# An antibody Fv against a bacterial UPF0033 domain-containing protein

Our target, a bacterial UPF0033 domain-containing protein, had this sequence: MPADIHCDAELDASGLNCPLPLLKAKLELNRLASGQVLKVIATDAGSQRDFRAFAELAGHQLLREEADQGQYRYWLRKK

And here is the antibody Fv we started from: VH: QVQLQESGPGLVKPSETLSLTCTVSGFIKGYEYFHWVRQAPGKGLEWLGVITSNGYTPYNTPFTSRLTISVDTSKNQFSLKLSSVTAADTAVYYCAREDLDDDYHWGQGTLVTVSS VL: EIVLTQSPDFQSVTPKEKVTITCRASQSVYGSLHWYQQKPDQSPKLLIKHTNQLASGIPSRFSGSGSGTDFTLTINSLEAEDAATYYCQQSWNFHTTFGQGTKLEIK

Predicted structure:
Amino acid sequence: MPADIHCDAELDASGLNCPLPLLKAKLELNRLASGQVLKVIATDAGSQRDFRAFAELAGHQLLREEADQGQYRYWLRKK
Amino acid sequence: QVQLQESGPGLVKPSETLSLTCTVSGFIKGYEYFHWVRQAPGKGLEWLGVITSNGYTPYNTPFTSRLTISVDTSKNQFSLKLSSVTAADTAVYYCAREDLDDDYHWGQGTLVTVSS
Amino acid sequence: EIVLTQSPDFQSVTPKEKVTITCRASQSVYGSLHWYQQKPDQSPKLLIKHTNQLASGIPSRFSGSGSGTDFTLTINSLEAEDAATYYCQQSWNFHTTFGQGTKLEIK
Repeated sequence: MPADIHCDAELDASGLNCPLPLLKAKLELNRLASGQVLKVIATDAGSQRDFRAFAELAGHQLLREEADQGQYRYWLRKK
Repeated sequence: QVQLQESGPGLVKPSETLSLTCTVSGFIKGYEYFHWVRQAPGKGLEWLGVITSNGYTPYNTPFTSRLTISVDTSKNQFSLKLSSVTAADTAVYYCAREDLDDDYHWGQGTLVTVSS
Repeated sequence: EIVLTQSPDFQSVTPKEKVTITCRASQSVYGSLHWYQQKPDQSPKLLIKHTNQLASGIPSRFSGSGSGTDFTLTINSLEAEDAATYYCQQSWNFHTTFGQGTKLEIK
């Protein structure tokens, strides 16, 4: 299994509280073409619910989700 | 698609509270943002504030003491209250929905006149 | 607060000519910059979203370009119905802001 999924862009949203990580991720996805991947790093635990729900509602694909020691990482493929 | 319609009194007396409602036709999705923006006659567009479906409500600094924005998702509505109005608050008031792709959808606007 | 400054404030233009309107942001808004057309007694109408994406139903003579702090709206072959005031809007922060407007008249 590859250690990391390829990503076309990365957003470091560390230190931002909800809803800011999601706002910034939405804005970064607008800069990507369909099929490209955004990696997001966040530190607010509430981001897990936000990114799961957002991906489902907006139609993006949440490829991978990691969580350890207060850091959360999300890989979103743009629809 | 989803459409927005502002409603409320078109005339408000000085020192009273301006109260507007924006009705969203269709279902309000989570994680969308709902803005109020106004335009005084002959002037540019002025952002007042935003509310998220979970209640986060940043306001434009000059309005923080007078402005309340609220949302009622069961009624597909969000509202504006601006207290202690003066003639300077006469404007066309717009509601706007920032959708999940951060596209902005605007209501038609409603003129509110502050006059005795 | 991110301040948007448009140029020019006013322009009188002959039909069929190319028109360029600029918007400069006080800090980077990356690609989160939109253009609106507003005619008297009407709500703003979205023309270009996210720097260069043509909004639905907007004629292809409108285009947008730029990045970061410097953005341009172009009308390649001006039509008489394009007489209006044009605004740029940044949405990088929740506190969305607008340029002061560019009034375009047809001669």

The site was mostly helical. The target offered a hydrophobic surface made of P19, L20, L22, L23, L27, F54 and L57, along with polar K26, N30, R31, D50 and K79. Every structure and outcome you will meet was computed, and none was measured. Numbering runs sequentially along each chain, and each variant was compared with the reference, the best design up to that point.

## CDR-H1 and its neighbouring loops

We began with heavy-chain G30Q, Y31M and D101F. G30 had grazed target L57, Y31 had lain against target L22, D50, A53 and L57, and D101 had formed a salt bridge with target K79. After these edits, predicted affinity was far lower. No reliable pose emerged, so we can only suspect the loss of the ring or the charge.

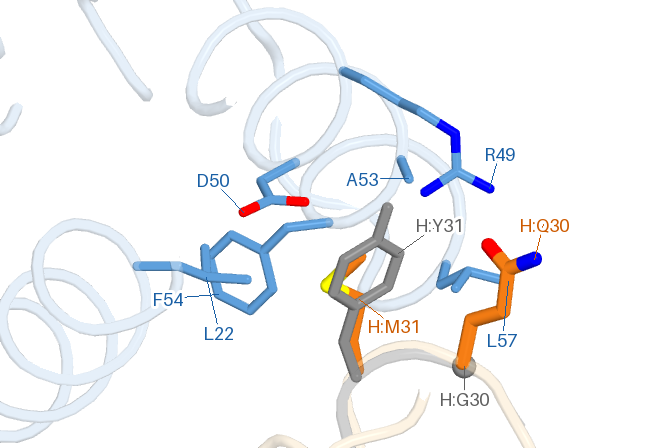
Heavy-chain Y31M and G30Q are shown near target L22, D50 and L57, with old side chains gray, new ones orange and target residues blue. These views use one predicted model apiece and draw its polar contacts as dashes; the text goes by what most predictions agree on, which may be fewer bonds.

The next variant combined heavy-chain Y31K and D101S with light-chain W92Y, whose tryptophan had rested on target K24 and L27. For this set, predicted binding was far lower. Again the complex could not be placed, perhaps because the same two heavy-chain side chains were gone.

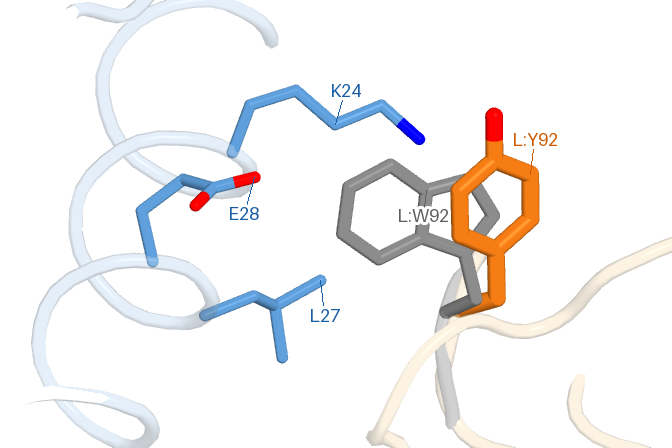
Light-chain W92Y is laid onto the earlier pose beside target K24, L27 and E28.

Then came heavy-chain G30R, Y33F and Y56F, with light-chain W92F. The two tyrosines had touched target L23 and P19, respectively. Introduced together, these edits improved predicted binding, and this variant became the reference.

The pose shifted. Heavy-chain R30 paired with target D50 and hydrogen-bonded to the target's G46 backbone, though near the like charge of target R49. Heavy-chain F33 met target L23 and K26, heavy-chain F56 met target L20, and light-chain F92 settled on target N30 and R31. Phenylalanine lacks tyrosine's hydroxyl and plausibly suited the leucines, but no single edit can take the credit.

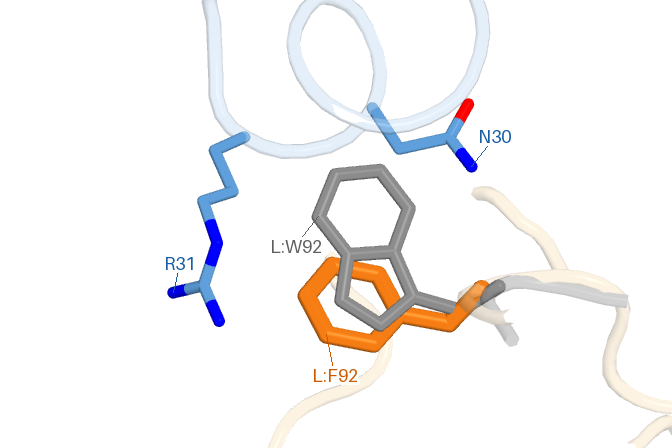
Light-chain W92F appears with target N30 and R31, the old binder laid onto the new pose.

Next were heavy-chain R30G, T52A and L100F, with light-chain F94H. Besides R30's bonds, these involved T52's contact with target L23, L100's with target L22, F54 and L57, and F94's with target L23 and L27. After the edits, computed affinity was far lower. There was no dependable pose, and disturbed hydrophobic packing is one possible cause.

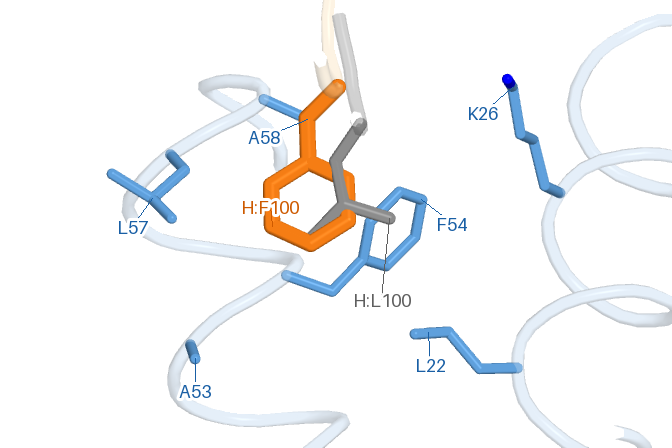
Heavy-chain L100F is shown among target L22, F54 and L57.

Another variant restored two starting residues through heavy-chain R30G and light-chain F92W, at the contacts with target D50 and with target N30 and R31. For this pair, predicted binding was far lower. No convincing complex formed; the larger indole may have fitted the shifted pose poorly.

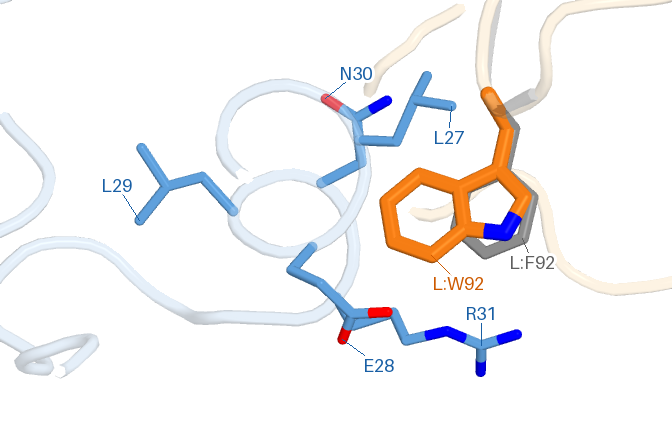
Light-chain F92W is laid onto the earlier pose beside target L27 through R31.

What about heavy-chain R30G with F33Y, at the ring touching target L23 and K26? In this binder, the pair impaired predicted binding. G30 only brushed target P19, while Y33 kept target L23 alone. Losing the salt bridge and some packing could explain that.

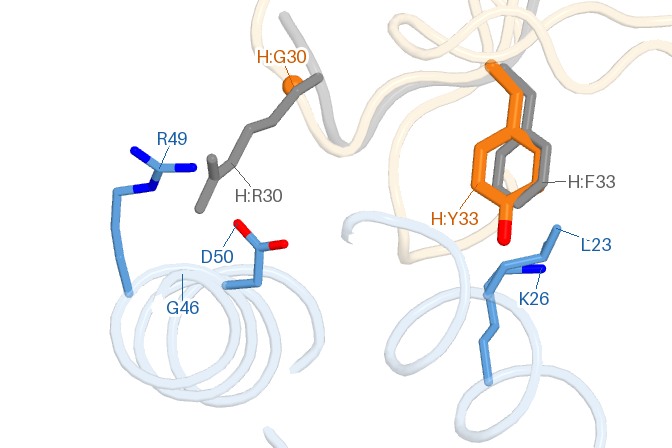
Heavy-chain R30G and F33Y appear with target L23, K26, G46, R49 and D50.

Heavy-chain F33R and F56N then replaced the rings lying on target L23, K26 and L20. After these edits, expected affinity was far lower. No pose was trustworthy, but polar side chains probably matched the leucines badly, and target K26 may have repelled the arginine.

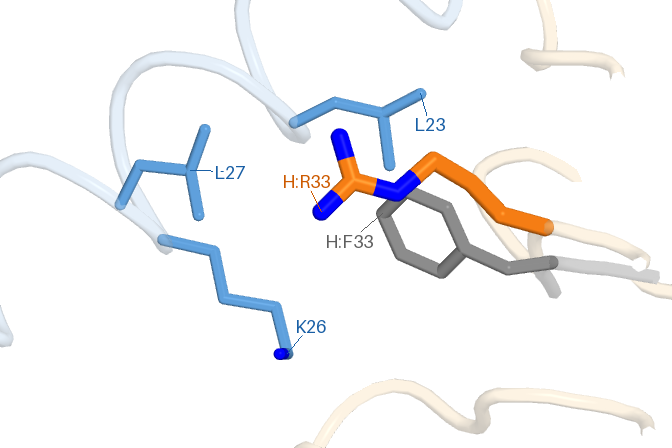
Heavy-chain F33R is laid onto the earlier pose near target L23, K26 and L27.

## Around target K26 and N30

Now consider heavy-chain P58I and E98Q with light-chain S32T. P58 had made no lasting contact, E98 had formed a salt bridge with target K26, and S32 had skimmed target N30. For this trio, predicted binding was higher, and all three were carried forward. Light-chain T32 pressed against target N30, perhaps through its added methyl group, and heavy-chain Y31 regained a hydrogen bond to target D50 that had gone when the pose shifted. Heavy-chain I58 stayed clear of the target and Q98 gave up the salt bridge, so that bridge was dispensable in this combination.

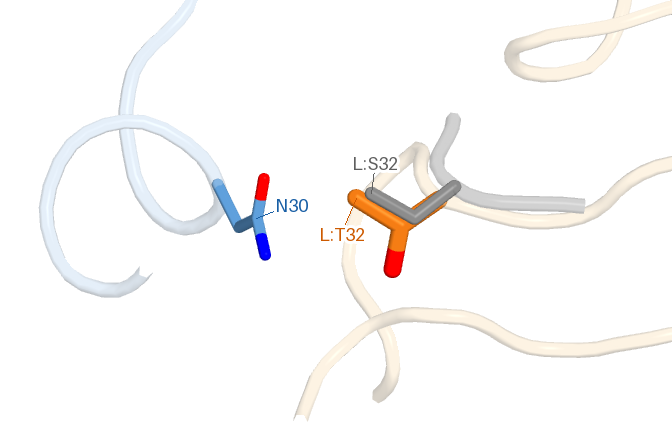
Light-chain S32T is shown beside target N30.

Onto that reference went heavy-chain F33Y and D103N, with light-chain F92W. D103 had no stable target partner, while the rings held the contacts we just discussed. Together, the edits severely impaired modelled binding. Heavy-chain Y33 hydrogen-bonded to target K26, but light-chain W92 stopped packing against target N30, and heavy-chain Y31 let go of target D50. The new bond apparently did not repay those losses.

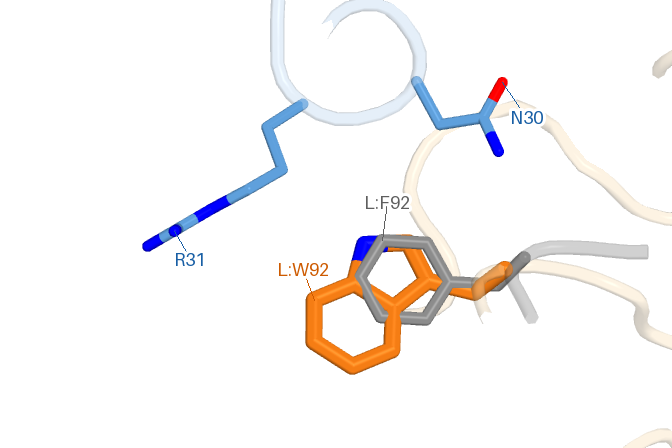
Light-chain F92W is shown with target N30 and R31.

## CDR-H2 and the hydrophobic face

Heavy-chain S53Y and D103N changed two residues without regular target contacts. After these edits, predicted affinity was about the same, and the reference stayed. Heavy-chain Y53 reached target C18, while heavy-chain Y31 lost its contact with target L22 and its hydrogen bond to target D50. Gains and losses may have cancelled.

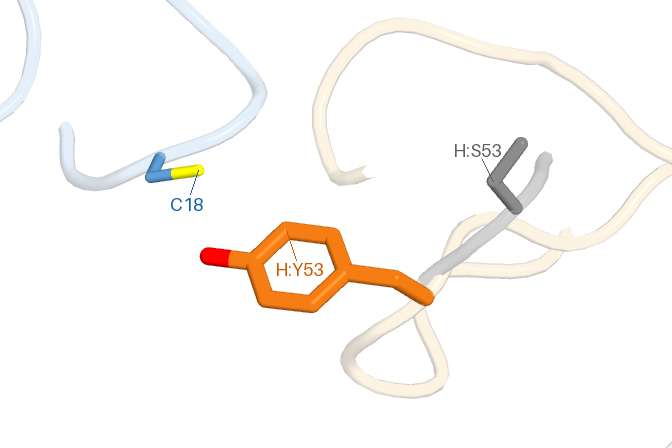
Heavy-chain S53Y is shown next to target C18.

The following variant carried heavy-chain F33M and N54G with light-chain F94L. N54 had touched target P19, and both rings had shared target L23. For these edits, computed binding was roughly steady, and they were not kept. M33 held target L23 and L94 held target L27, suggesting that nonaromatic hydrophobic side chains could serve here.

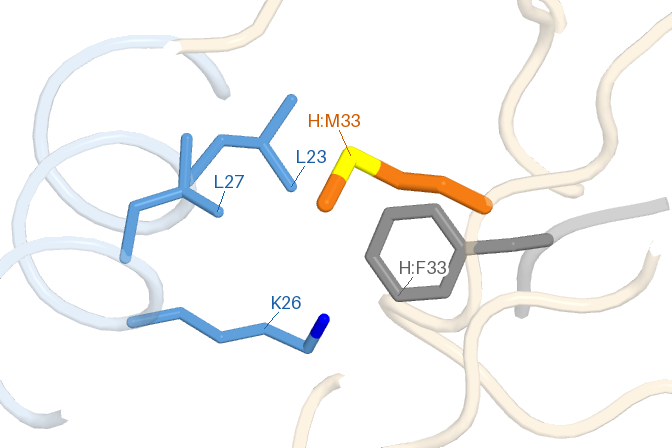
Heavy-chain F33M appears with target L23, K26 and L27.

Then we had heavy-chain Y31M and L100K, with light-chain G31P and S91D. Y31 had touched target L22, D50 and A53, and L100 target K26, F54 and L57. G31 had no steady partner, and S91 had made a backbone hydrogen bond to target N30. In this binder, the set greatly impaired predicted binding. No credible pose remained; putting lysine against a hydrophobic patch was one likely cost.

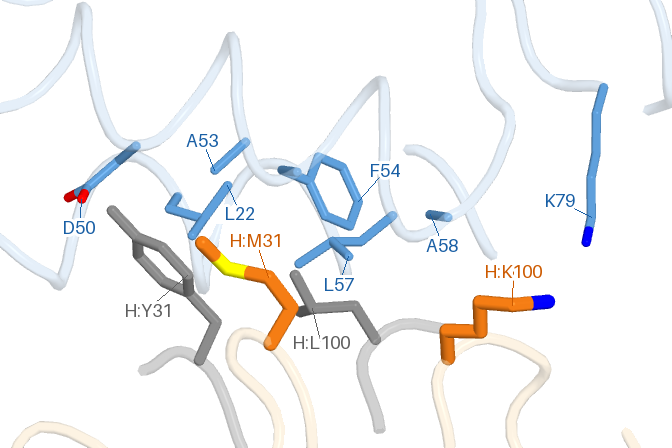
Heavy-chain Y31M and L100K are shown among target L22, D50, F54 and L57.

## CDR-L3 and the heavy-chain loops

Heavy-chain K29S, F34Y and N54H came with light-chain F92V. The first two positions had no persistent contacts; N54 had met target P19, and F92 target N30 and R31. After these edits, expected affinity was about the same, leaving the reference in place. Heavy-chain H54 covered target P19 and L20, possibly compensating for light-chain V92, which scarcely reached the target.

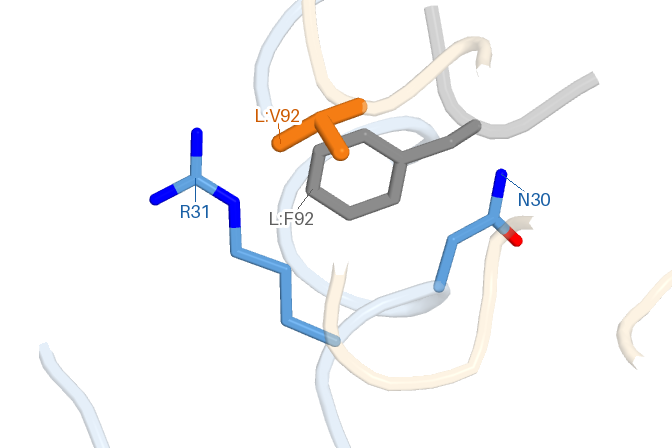
Light-chain F92V is shown near target N30 and R31.

Next, heavy-chain F33Y and F56Y and light-chain T32S and F92W restored starting residues. The heavy-chain pair had covered target L20, L23 and K26, and the light-chain pair target N30 and R31. For this variant, predicted binding was far lower. Each tyrosine retained a single leucine, and neither light-chain residue packed against target N30, so thinner packing probably contributed.

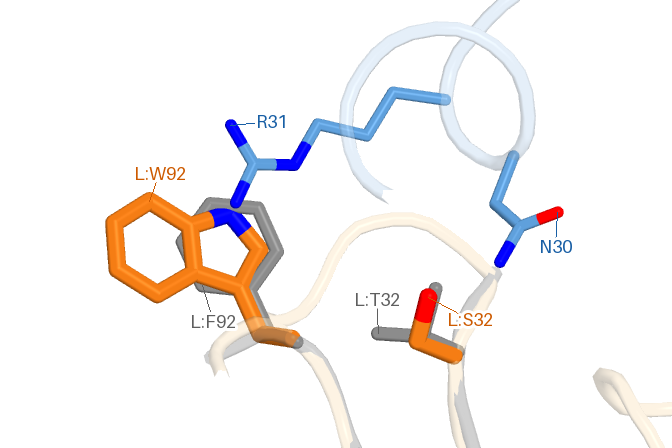
Light-chain F92W and T32S appear with target N30 and R31, the old binder laid onto the new pose.

Heavy-chain D103N was then paired with light-chain T96L, at two positions without consistent target contacts. When introduced, they improved predicted binding and gave us a new reference. Neither new residue engaged the target, although heavy-chain Y31 gained target L57. The contacts do not really explain the result, which may have been indirect.

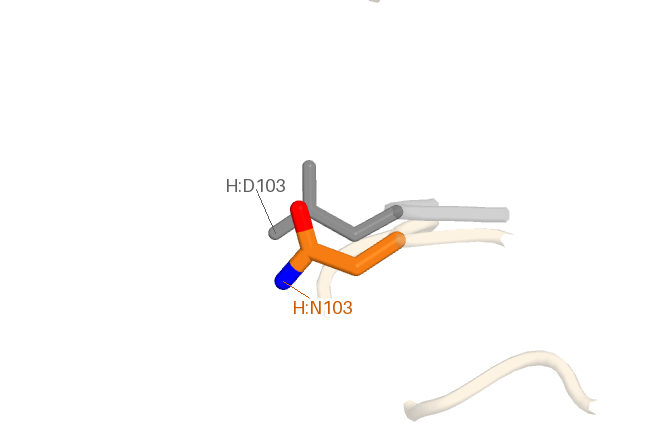
Heavy-chain D103N is shown with no target residue near enough to draw.

Heavy-chain F56Y and D102I came with light-chain S91Y. F56 had lain on target L20 and L23, D102 had formed a salt bridge with target K26, and S91 had bonded to target N30. After these edits, modelled affinity was far lower. No reliable pose was found; removing the charged partner of target K26 may have mattered.

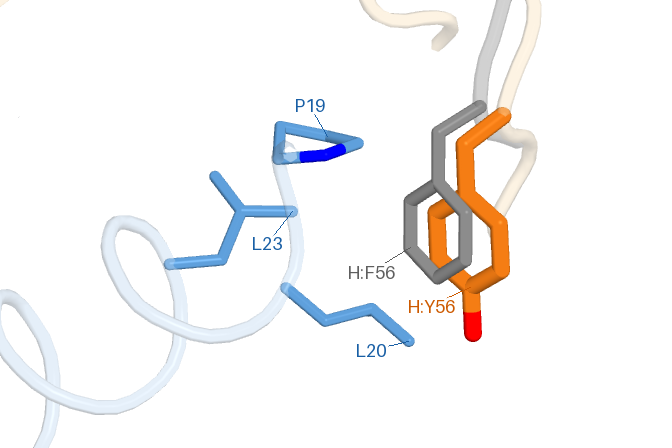
Heavy-chain F56Y is laid onto the earlier pose near target P19, L20 and L23.

## The whole interface

The best design carried heavy-chain G30R, Y33F, Y56F, P58I, E98Q and D103N, with light-chain S32T, W92F and T96L. It had a confidently modelled interface and was predicted to bind far better than the start.

Here is its sequence: VH: QVQLQESGPGLVKPSETLSLTCTVSGFIKRYEFFHWVRQAPGKGLEWLGVITSNGFTIYNTPFTSRLTISVDTSKNQFSLKLSSVTAADTAVYYCARQDLDDNYHWGQGTLVTVSS VL: EIVLTQSPDFQSVTPKEKVTITCRASQSVYGTLHWYQQKPDQSPKLLIKHTNQLASGIPSRFSGSGSGTDFTLTINSLEAEDAATYYCQQSFNFHLTFGQGTKLEIK

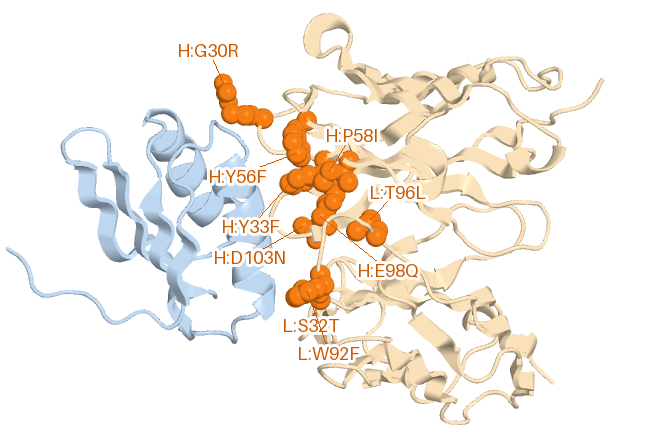
The final complex shows the target in pale blue and the binder in pale orange, with side chains changed from the start as orange spheres.

So what did this target want? The predictions favored hydrophobic cover for its leucines, from heavy-chain F33, F56 and L100 and light-chain F94, with heavy-chain Y31 both packing and hydrogen-bonding to target D50. They favored light-chain T32 and F92 around target N30, and acidic heavy-chain D101 and D102 opposite target K79 and K26. Arginine at heavy-chain 30 also belonged to the favored designs, although its salt bridge was absent from the final model.

The predictions went against variants that put charge on the hydrophobic face or replaced heavy-chain Y31. Once the pose had shifted, they also went against those restoring heavy-chain G30, Y33 or Y56, or light-chain W92. Because the edits always came in groups, take these as preferences for combinations of side chains.